The binder covers a patch of an EFR1 family ferredoxin from Selenomonadaceae, where a loop bearing tyrosine, tryptophan and glutamate leads into a helix with acidic side chains. Beside it, another helix presents lysine and arginine.

Target sequence, possibly one domain of the protein: MVIYFSATGTNKYVAQELAKATGEAMLPLKDLVRNNKYDIKIADGENLGIVVPTYWEGLPSILLDYLEKVRFEFAGSNHYCYFVATYGCDYGNILSTAQKEFSKVGVHFDSLYAARFVDNWSPMFYLKDASRNRCAEENGEAETRRIVQQVLCKEKGHTMPNQ

Starting design, an 87-residue minibinder: PSEEEARQAFLGMGMTQNGFEAHMLLAQAREKYKGKNSKKALARLKRIKKLYRKAMVRVEMADGVIPEEALKEVLSYLAQIKEILAQ

This is the structural model for those sequences.
Amino acid sequence: MVIYFSATGTNKYVAQELAKATGEAMLPLKDLVRNNKYDIKIADGENLGIVVPTYWEGLPSILLDYLEKVRFEFAGSNHYCYFVATYGCDYGNILSTAQKEFSKVGVHFDSLYAARFVDNWSPMFYLKDASRNRCAEENGEAETRRIVQQVLCKEKGHTMPNQ
Amino acid sequence: PSEEEARQAFLGMGMTQNGFEAHMLLAQAREKYKGKNSKKALARLKRIKKLYRKAMVRVEMADGVIPEEALKEVLSYLAQIKEILAQ
């Protein structure tokens, strides 16, 4: 399953590409919250993916609030757990923060990824030049394709240093 | 970046004006209590962070427009942050 939060559509795009490639179900975090879905069962052989934006204060507050209530139940031992943060300029310490917060609910990520989406997501980088904006979108798509391949291979031990 | 540049960046991330105000109040709190290790200062910052998070959950749950009842809650949380900062 791919649990995602998306304000502008970027994280939905990343989750869609992952779901298409892996055959995983997509679960919008807003819907999990609205429907009071706090018991999450991961079947044997099923992956758990988390896809969220990087905010200035780190993880989205909706995710932190959800983690205070959620129970993840893993059936068997054959799982691949991964985290993807999207960012514009800087992802800071979001990967180490995510692992720390998810450890509290019994989730250890096999790999943590950060995907850069520049120029379309920041007014400072929303540019006068449409061709430059198109190049930035293509960079985010290429970052997504790379992460999709790493997830398909179930790459373990991948992370990025704090910024 | 200027306050207006920061506002436009925040709105570009799909946050509301109320989300930007919450962010600015948290930034003020972090600056006010920077380097302060008293029990009172730590408790105040912890309370502000909790109020910030409650406000931002409502902002993040919104689909473009914050519903009236959720907006009342957001404004109440922001007012409580301002009250703590005034102490």

The binder's first two helices gather around the target's W56 and E57. Its third helix runs along target residues S61 to E68, and the following loop meets the target's K30 and R34. All structures and mutational effects here are inferred from a prediction model, not measured. Each variant is compared with its parent, the best design so far, and mutations always refer to the binder.

## Variant 1: D63E

D63, in the loop after helix 3, forms salt bridges with the target's K30 and R34. The D63E variant is predicted to bind on par with the parent, which is retained. Glutamate makes the same bridges, suggesting that these flexible partners accommodate a longer acid.

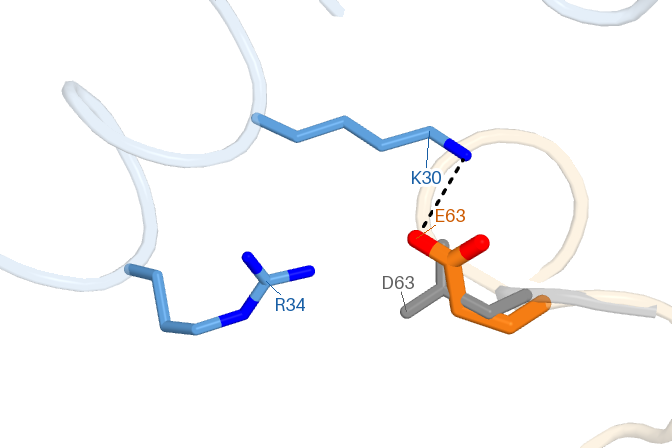
D63E beside target K30 and R34, with the old side chain gray, the new one orange and target residues blue. Dashes in these pictures mark polar contacts in a single prediction; the text counts only contacts that most of the models share.

## Variant 2: A6G, E60M, M61R

In helix 1, A6 touches the target's W56. In helix 3, E60 lies against target F5, Y55 and P60 and hydrogen-bonds to the backbone of S61 and I62, while M61 rests among target K30, V33, R34 and I62. According to the structural model, these mutations greatly decrease binding.

No reliable placement emerges. Methionine cannot replace the carboxylate's hydrogen bonds, and arginine would bring positive charge to a basic patch, so either could contribute.

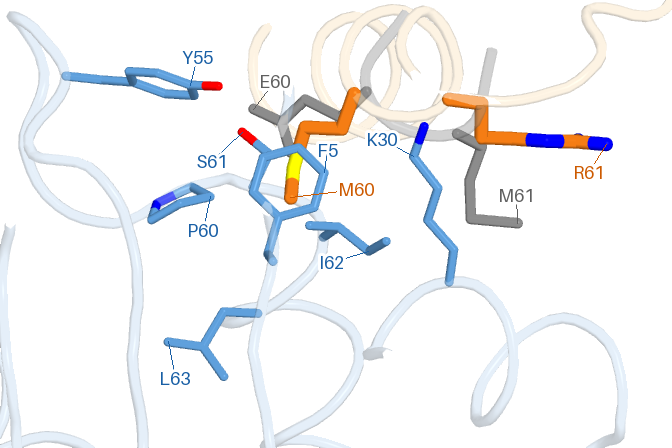
E60M and M61R laid onto the parent's pose, near target F5, K30, Y55, S61 and I62.

## Variant 3: G14V, R30A, R53Y

G14, in a loop, grazes the target's A7 and T8, and R30 in helix 2 pairs with target E57. R53 in helix 3 contacts target S61 and L64 and forms salt bridges with D65 and E68. Predicted affinity falls far below the parent's, and the pose is uncertain. Removing both arginines plausibly leaves the target's acids without partners, though valine might also strain the loop.

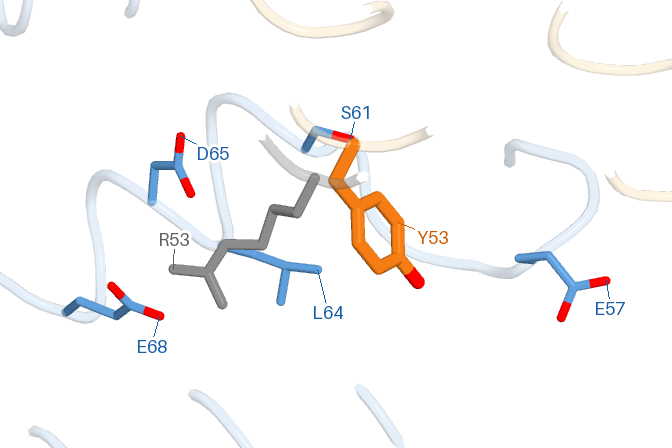
R53Y with target E57, S61, L64, D65 and E68.

## Variant 4: P1V, A6E, R30V, M61S

The N-terminal P1 only brushes the target's M124, while A6, R30 and M61 meet target W56, E57 and the patch around V33, respectively. Carrying these mutations, the binder is predicted to be severely impaired. The model cannot settle on an arrangement. Valine offers E57 no countercharge and serine is too small to cover methionine's surface, but their effects cannot be separated.

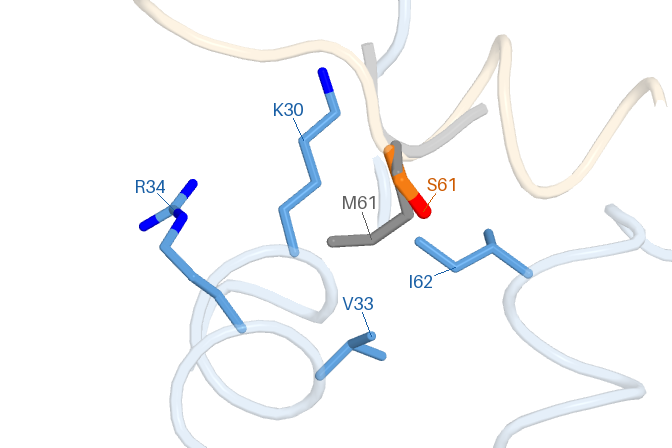
M61S with target K30, V33, R34 and I62.

## Variant 5: F10L, R30F, E60T

F10 in helix 1 leans on the target's W56, R30 pairs with E57, and E60 bonds to the backbone of S61 and I62. With these mutations introduced, computed affinity drops sharply.

The binder shifts, bringing L10 to target P123 and F30 to W56. T60 still touches target F5 and I62 but loses glutamate's hydrogen bonds, and binder M15 leaves target Y55. The new nonpolar contacts apparently cannot replace the polar ones that helped position the binder.

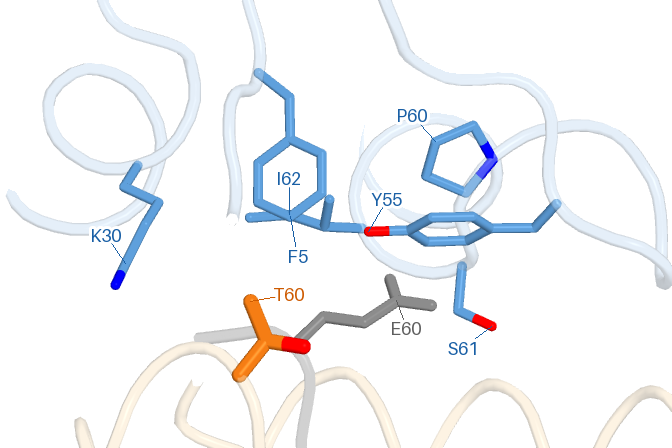
E60T with target F5, K30, Y55, P60, S61 and I62.

## Variant 6: A6Q, L26F, R53G, M61F

A6 and the helix 2 residue L26 touch the target's W56 and E57, respectively. R53 reaches target D65 and E68, and M61 lies by V33 and I62. Scoring this variant suggests much poorer predicted binding, with no dependable pose. Glycine removes the salt bridges and may loosen helix 3, while a rigid ring may fit poorly where methionine can bend.

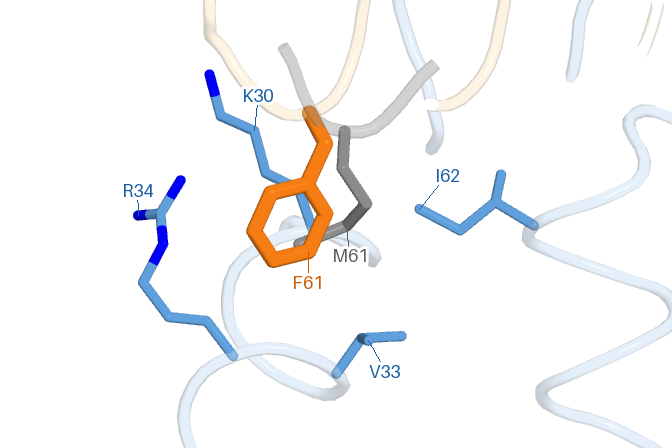
M61F with target K30, V33, R34 and I62.

## Variant 7: H23Y, L26E, Y52F, E60D

H23 in helix 2 contacts the target's W56, L26 and the helix 3 residue Y52 flank E57, and E60 bonds to the backbone of S61 and I62. This variant is expected to bind about as well as the parent, which stays in place.

Y23 keeps the W56 contact, while E26 and F52 lose hold of E57. D60 no longer reaches target Y55 or P60 but preserves the backbone hydrogen bonds. S61 and I62 begin a target helix, where exposed amide groups and the helix dipole favor a negative charge, which probably explains why either acid serves.

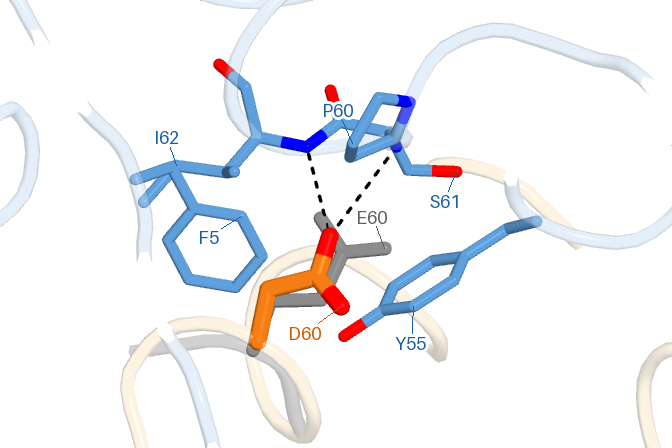
E60D with target F5, Y55, P60, S61 and I62.

## Variant 8: M15V, R53L, M61A, D63Q

The loop residue M15 rests on the target's Y55. R53 pairs with target D65 and E68, and M61 and D63 both engage K30 and R34. The model predicts a large decrease in binding and cannot place the variant with confidence. Charge pairing and nonpolar bulk are removed together, and their combined loss may be responsible.

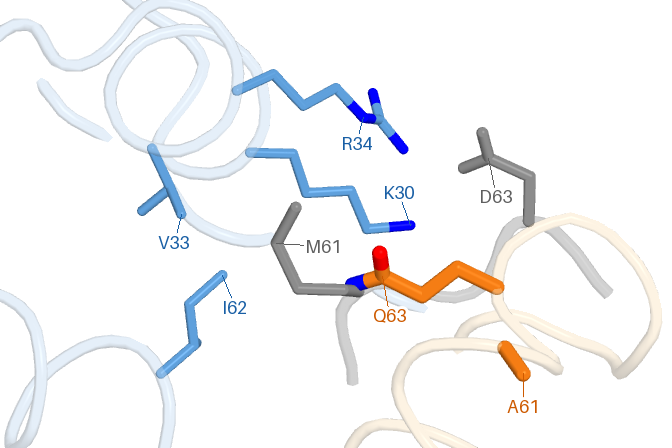
M61A and D63Q laid onto the parent's pose, with target K30, V33, R34 and I62.

## Variant 9: M13F, G14A, E60I, D63H

M13 in helix 1 contacts the target's W56, and G14 skims A7 and T8. E60 bonds to the start of the target helix, and D63 pairs with K30 and R34. Predicted affinity is greatly reduced relative to the parent, and the binding geometry is unresolved. Losing both carboxylates is a likely cause, although added bulk at 13 and 14 may matter too.

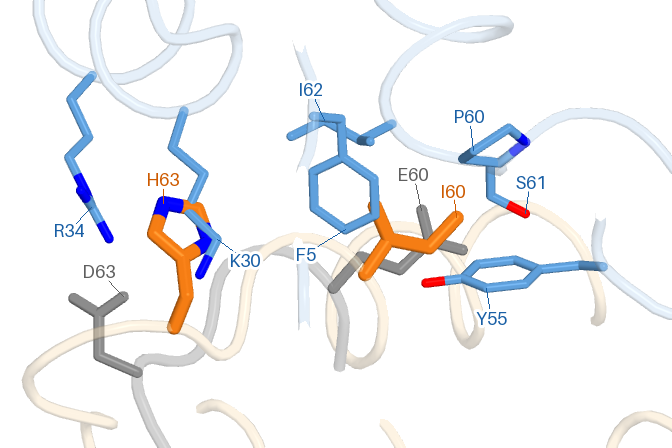
E60I and D63H laid onto the parent's pose, near target K30, R34, S61 and I62.

## Variant 10: A6L, L75K, I81M

A6 touches the target's W56, whereas L75 and I81 in helix 4 make no lasting target contact. Carrying these mutations, the binder is essentially unchanged in predicted binding, and the parent is kept. L6 still meets W56, binder M13 gains contact with target W121, and the helix 4 positions remain uninvolved. Position 6 seems to have room for a larger nonpolar group.

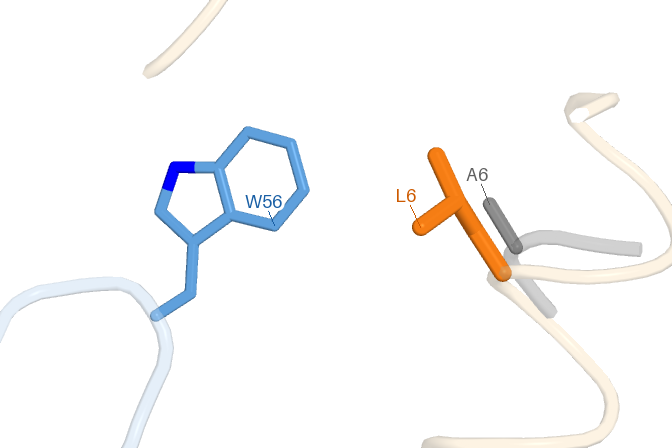
A6L beside target W56.

## Variant 11: M15L

M15 lies against the ring of the target's Y55. With M15L introduced, modelled affinity rises, and this variant becomes the parent. Leucine touches the same tyrosine, so the contacts alone do not explain the gain. Its branched, less flexible side chain may fit the ring more snugly.

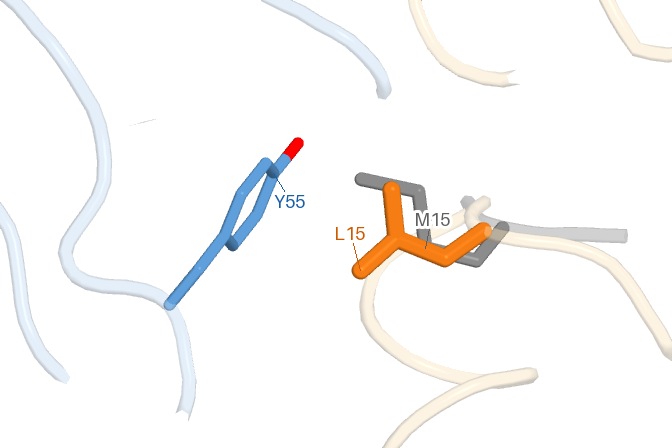
M15L beside target Y55.

## Variant 12: M13S, L15F, E60Q, D63Y

In this parent, M13 and L15 both contact the target's Y55, while E60 bonds to the backbone of S61 and I62 and D63 pairs with K30 and R34. The computed outcome is far poorer binding.

The pose moves. S13 disengages, F15 spreads across target A7, Y55 and W121, and Y63 trades the salt bridges for contacts with A7 and T8. Binder A6 and F10 lose target W56. Q60 keeps the backbone hydrogen bonds, so these alone are insufficient; the missing charges or altered packing may be the cause.

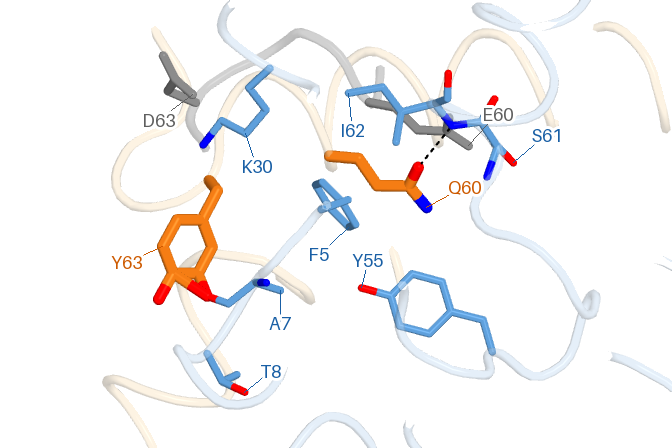
E60Q and D63Y with target F5, A7, T8, K30, Y55, S61 and I62.

## Variant 13: G12A, N18P, R30K

G12 in helix 1 grazes the target's T8, N18 at the start of helix 2 has no stable target partner, and R30 pairs with E57. This variant is predicted to bind more strongly than the parent, and all its mutations are carried forward.

A12 reaches target N120 and W121, the binder's K30 preserves the E57 salt bridge, and P18 stays off the interface. Alanine favors a helix more than glycine does, and proline often suits a helix's first turn, so a steadier fold may contribute alongside the new packing.

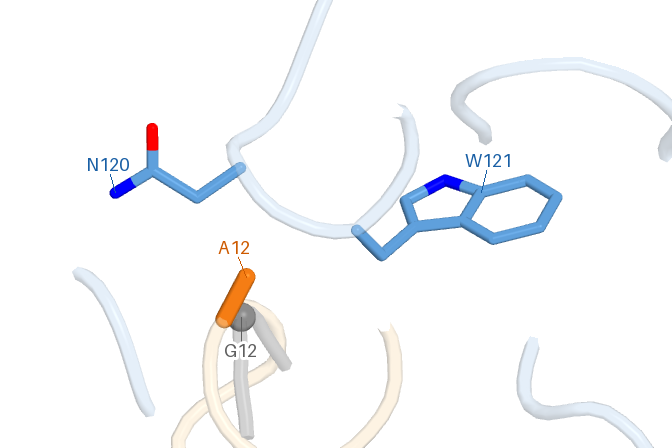
G12A with target N120 and W121.

## Variant 14: A6Y

The parent's A6 sits against the target's W56. According to the model, A6Y leaves binding about the same, so it is not adopted. Tyrosine contacts W56 without finding another partner, suggesting that extra bulk here is accommodated but adds little.

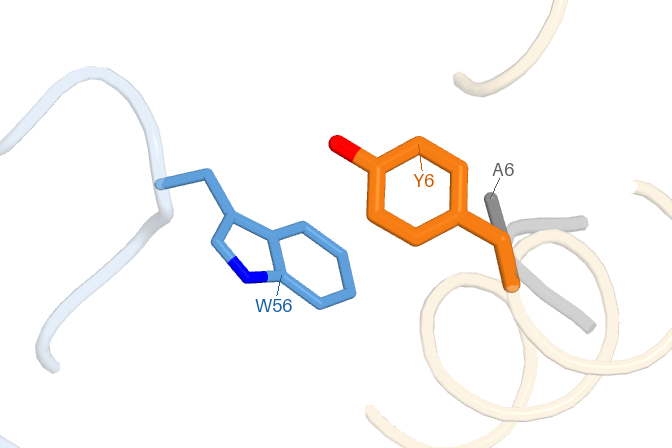
A6Y beside target W56.

## Variant 15: A6L, F10Y, H23F, A27Q

A6, F10 and H23 surround the target's W56, while A27 in helix 2 makes no consistent target contact. Predicted affinity increases, and the variant becomes the new parent.

L6, Y10 and F23 all contact W56. F23 also reaches target E57, to which Q27 donates a new hydrogen bond. A less polar ring beside the tryptophan and another donor for the glutamate are plausible reasons. A6L appeared earlier without benefit, but no single mutation can be credited.

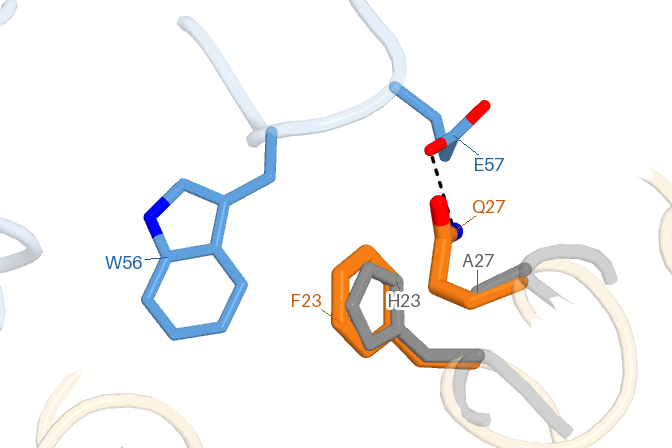
H23F and A27Q with target W56 and E57.

## Variant 16: Y10S, A12V, Y52N, M56Q

Y10 contacts the target's W56, and Y52 contacts E57. A12 now only skirts target T8 and N120, and M56 in helix 3 brushes S61. Carrying these mutations, the binder is expected to bind far more weakly than its parent.

S10 and N52 both lose their contacts, V12 meets target P123, and Q56 remains marginal. Since F52 was tolerated with little target contact, lost cover for W56 or poorer packing within the binder seems the likelier explanation.

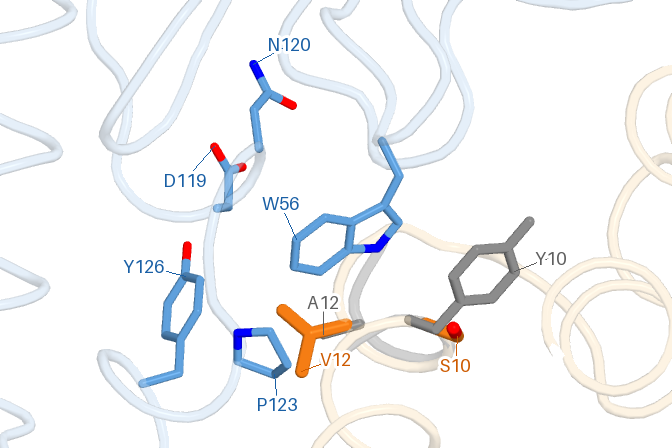
A12V and Y10S with target W56, D119, N120, P123 and Y126.

## Variant 17: E5R, L6A, Q27I, R53I

E5 in helix 1 has no regular target contact, and L6 touches the target's W56. Q27 hydrogen-bonds to target E57, while R53 lies along S61 and L64 and pairs with E68. With these mutations introduced, predicted affinity falls steeply.

The binder slides, placing A6 at target L127, I27 near N120 and I53 on Y55, with R5 still unengaged. Binder A9, Y10 and M13 all leave W56. Earlier parents had alanine at 6 and no hydrogen bond from 27, making the loss of R53 the leading suspect, though it is not isolated.

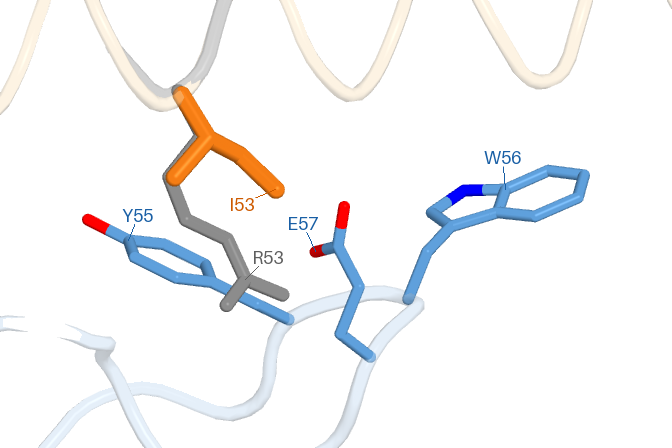
R53I, with the parent laid onto the new pose, near target Y55, W56 and E57.

## The resulting design

Variant 15 is the best overall, with a confidently modelled interface and far stronger predicted binding than the starting design. It carries A6L, F10Y, G12A, M15L, N18P, H23F, A27Q and R30K.

Final sequence: PSEEELRQAYLAMGLTQPGFEAFMLLQQAKEKYKGKNSKKALARLKRIKKLYRKAMVRVEMADGVIPEEALKEVLSYLAQIKEILAQ

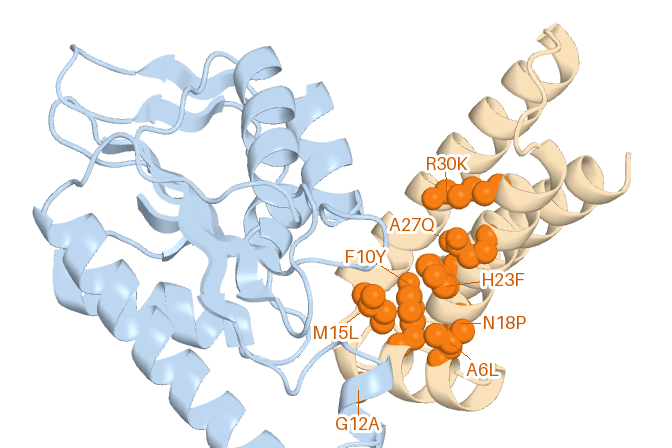
The final complex, with the target pale blue, the binder pale orange and side chains that differ from the start as orange spheres.

## What the target favors

The predictions favor a nonpolar enclosure for the target's W56, built from binder positions 6, 9 and 13 and aromatic rings at 10 and 23. Position 6 accepts several sizes. Against target Y55, leucine at 15 is preferred to methionine, the only gain traced to a single mutation. Target E57 is best served by a positive side chain at binder position 30, with glutamine at 27 as a further donor.

Along helix 3 and the following loop, the model favors arginine at 53 facing the target's acidic helix, a carboxylate at 60 for the backbone of S61 and I62, and methionine at 61 against V33 and I62. An acid of either length at 63 suits the target's K30 and R34.

The changes to avoid are neutralizing binder positions 30, 53, 60 or 63, replacing M61, and putting small polar residues at 10 or 13. Every variant with such a change has much weaker predicted binding, although each also carries other mutations, so the individual costs remain uncertain.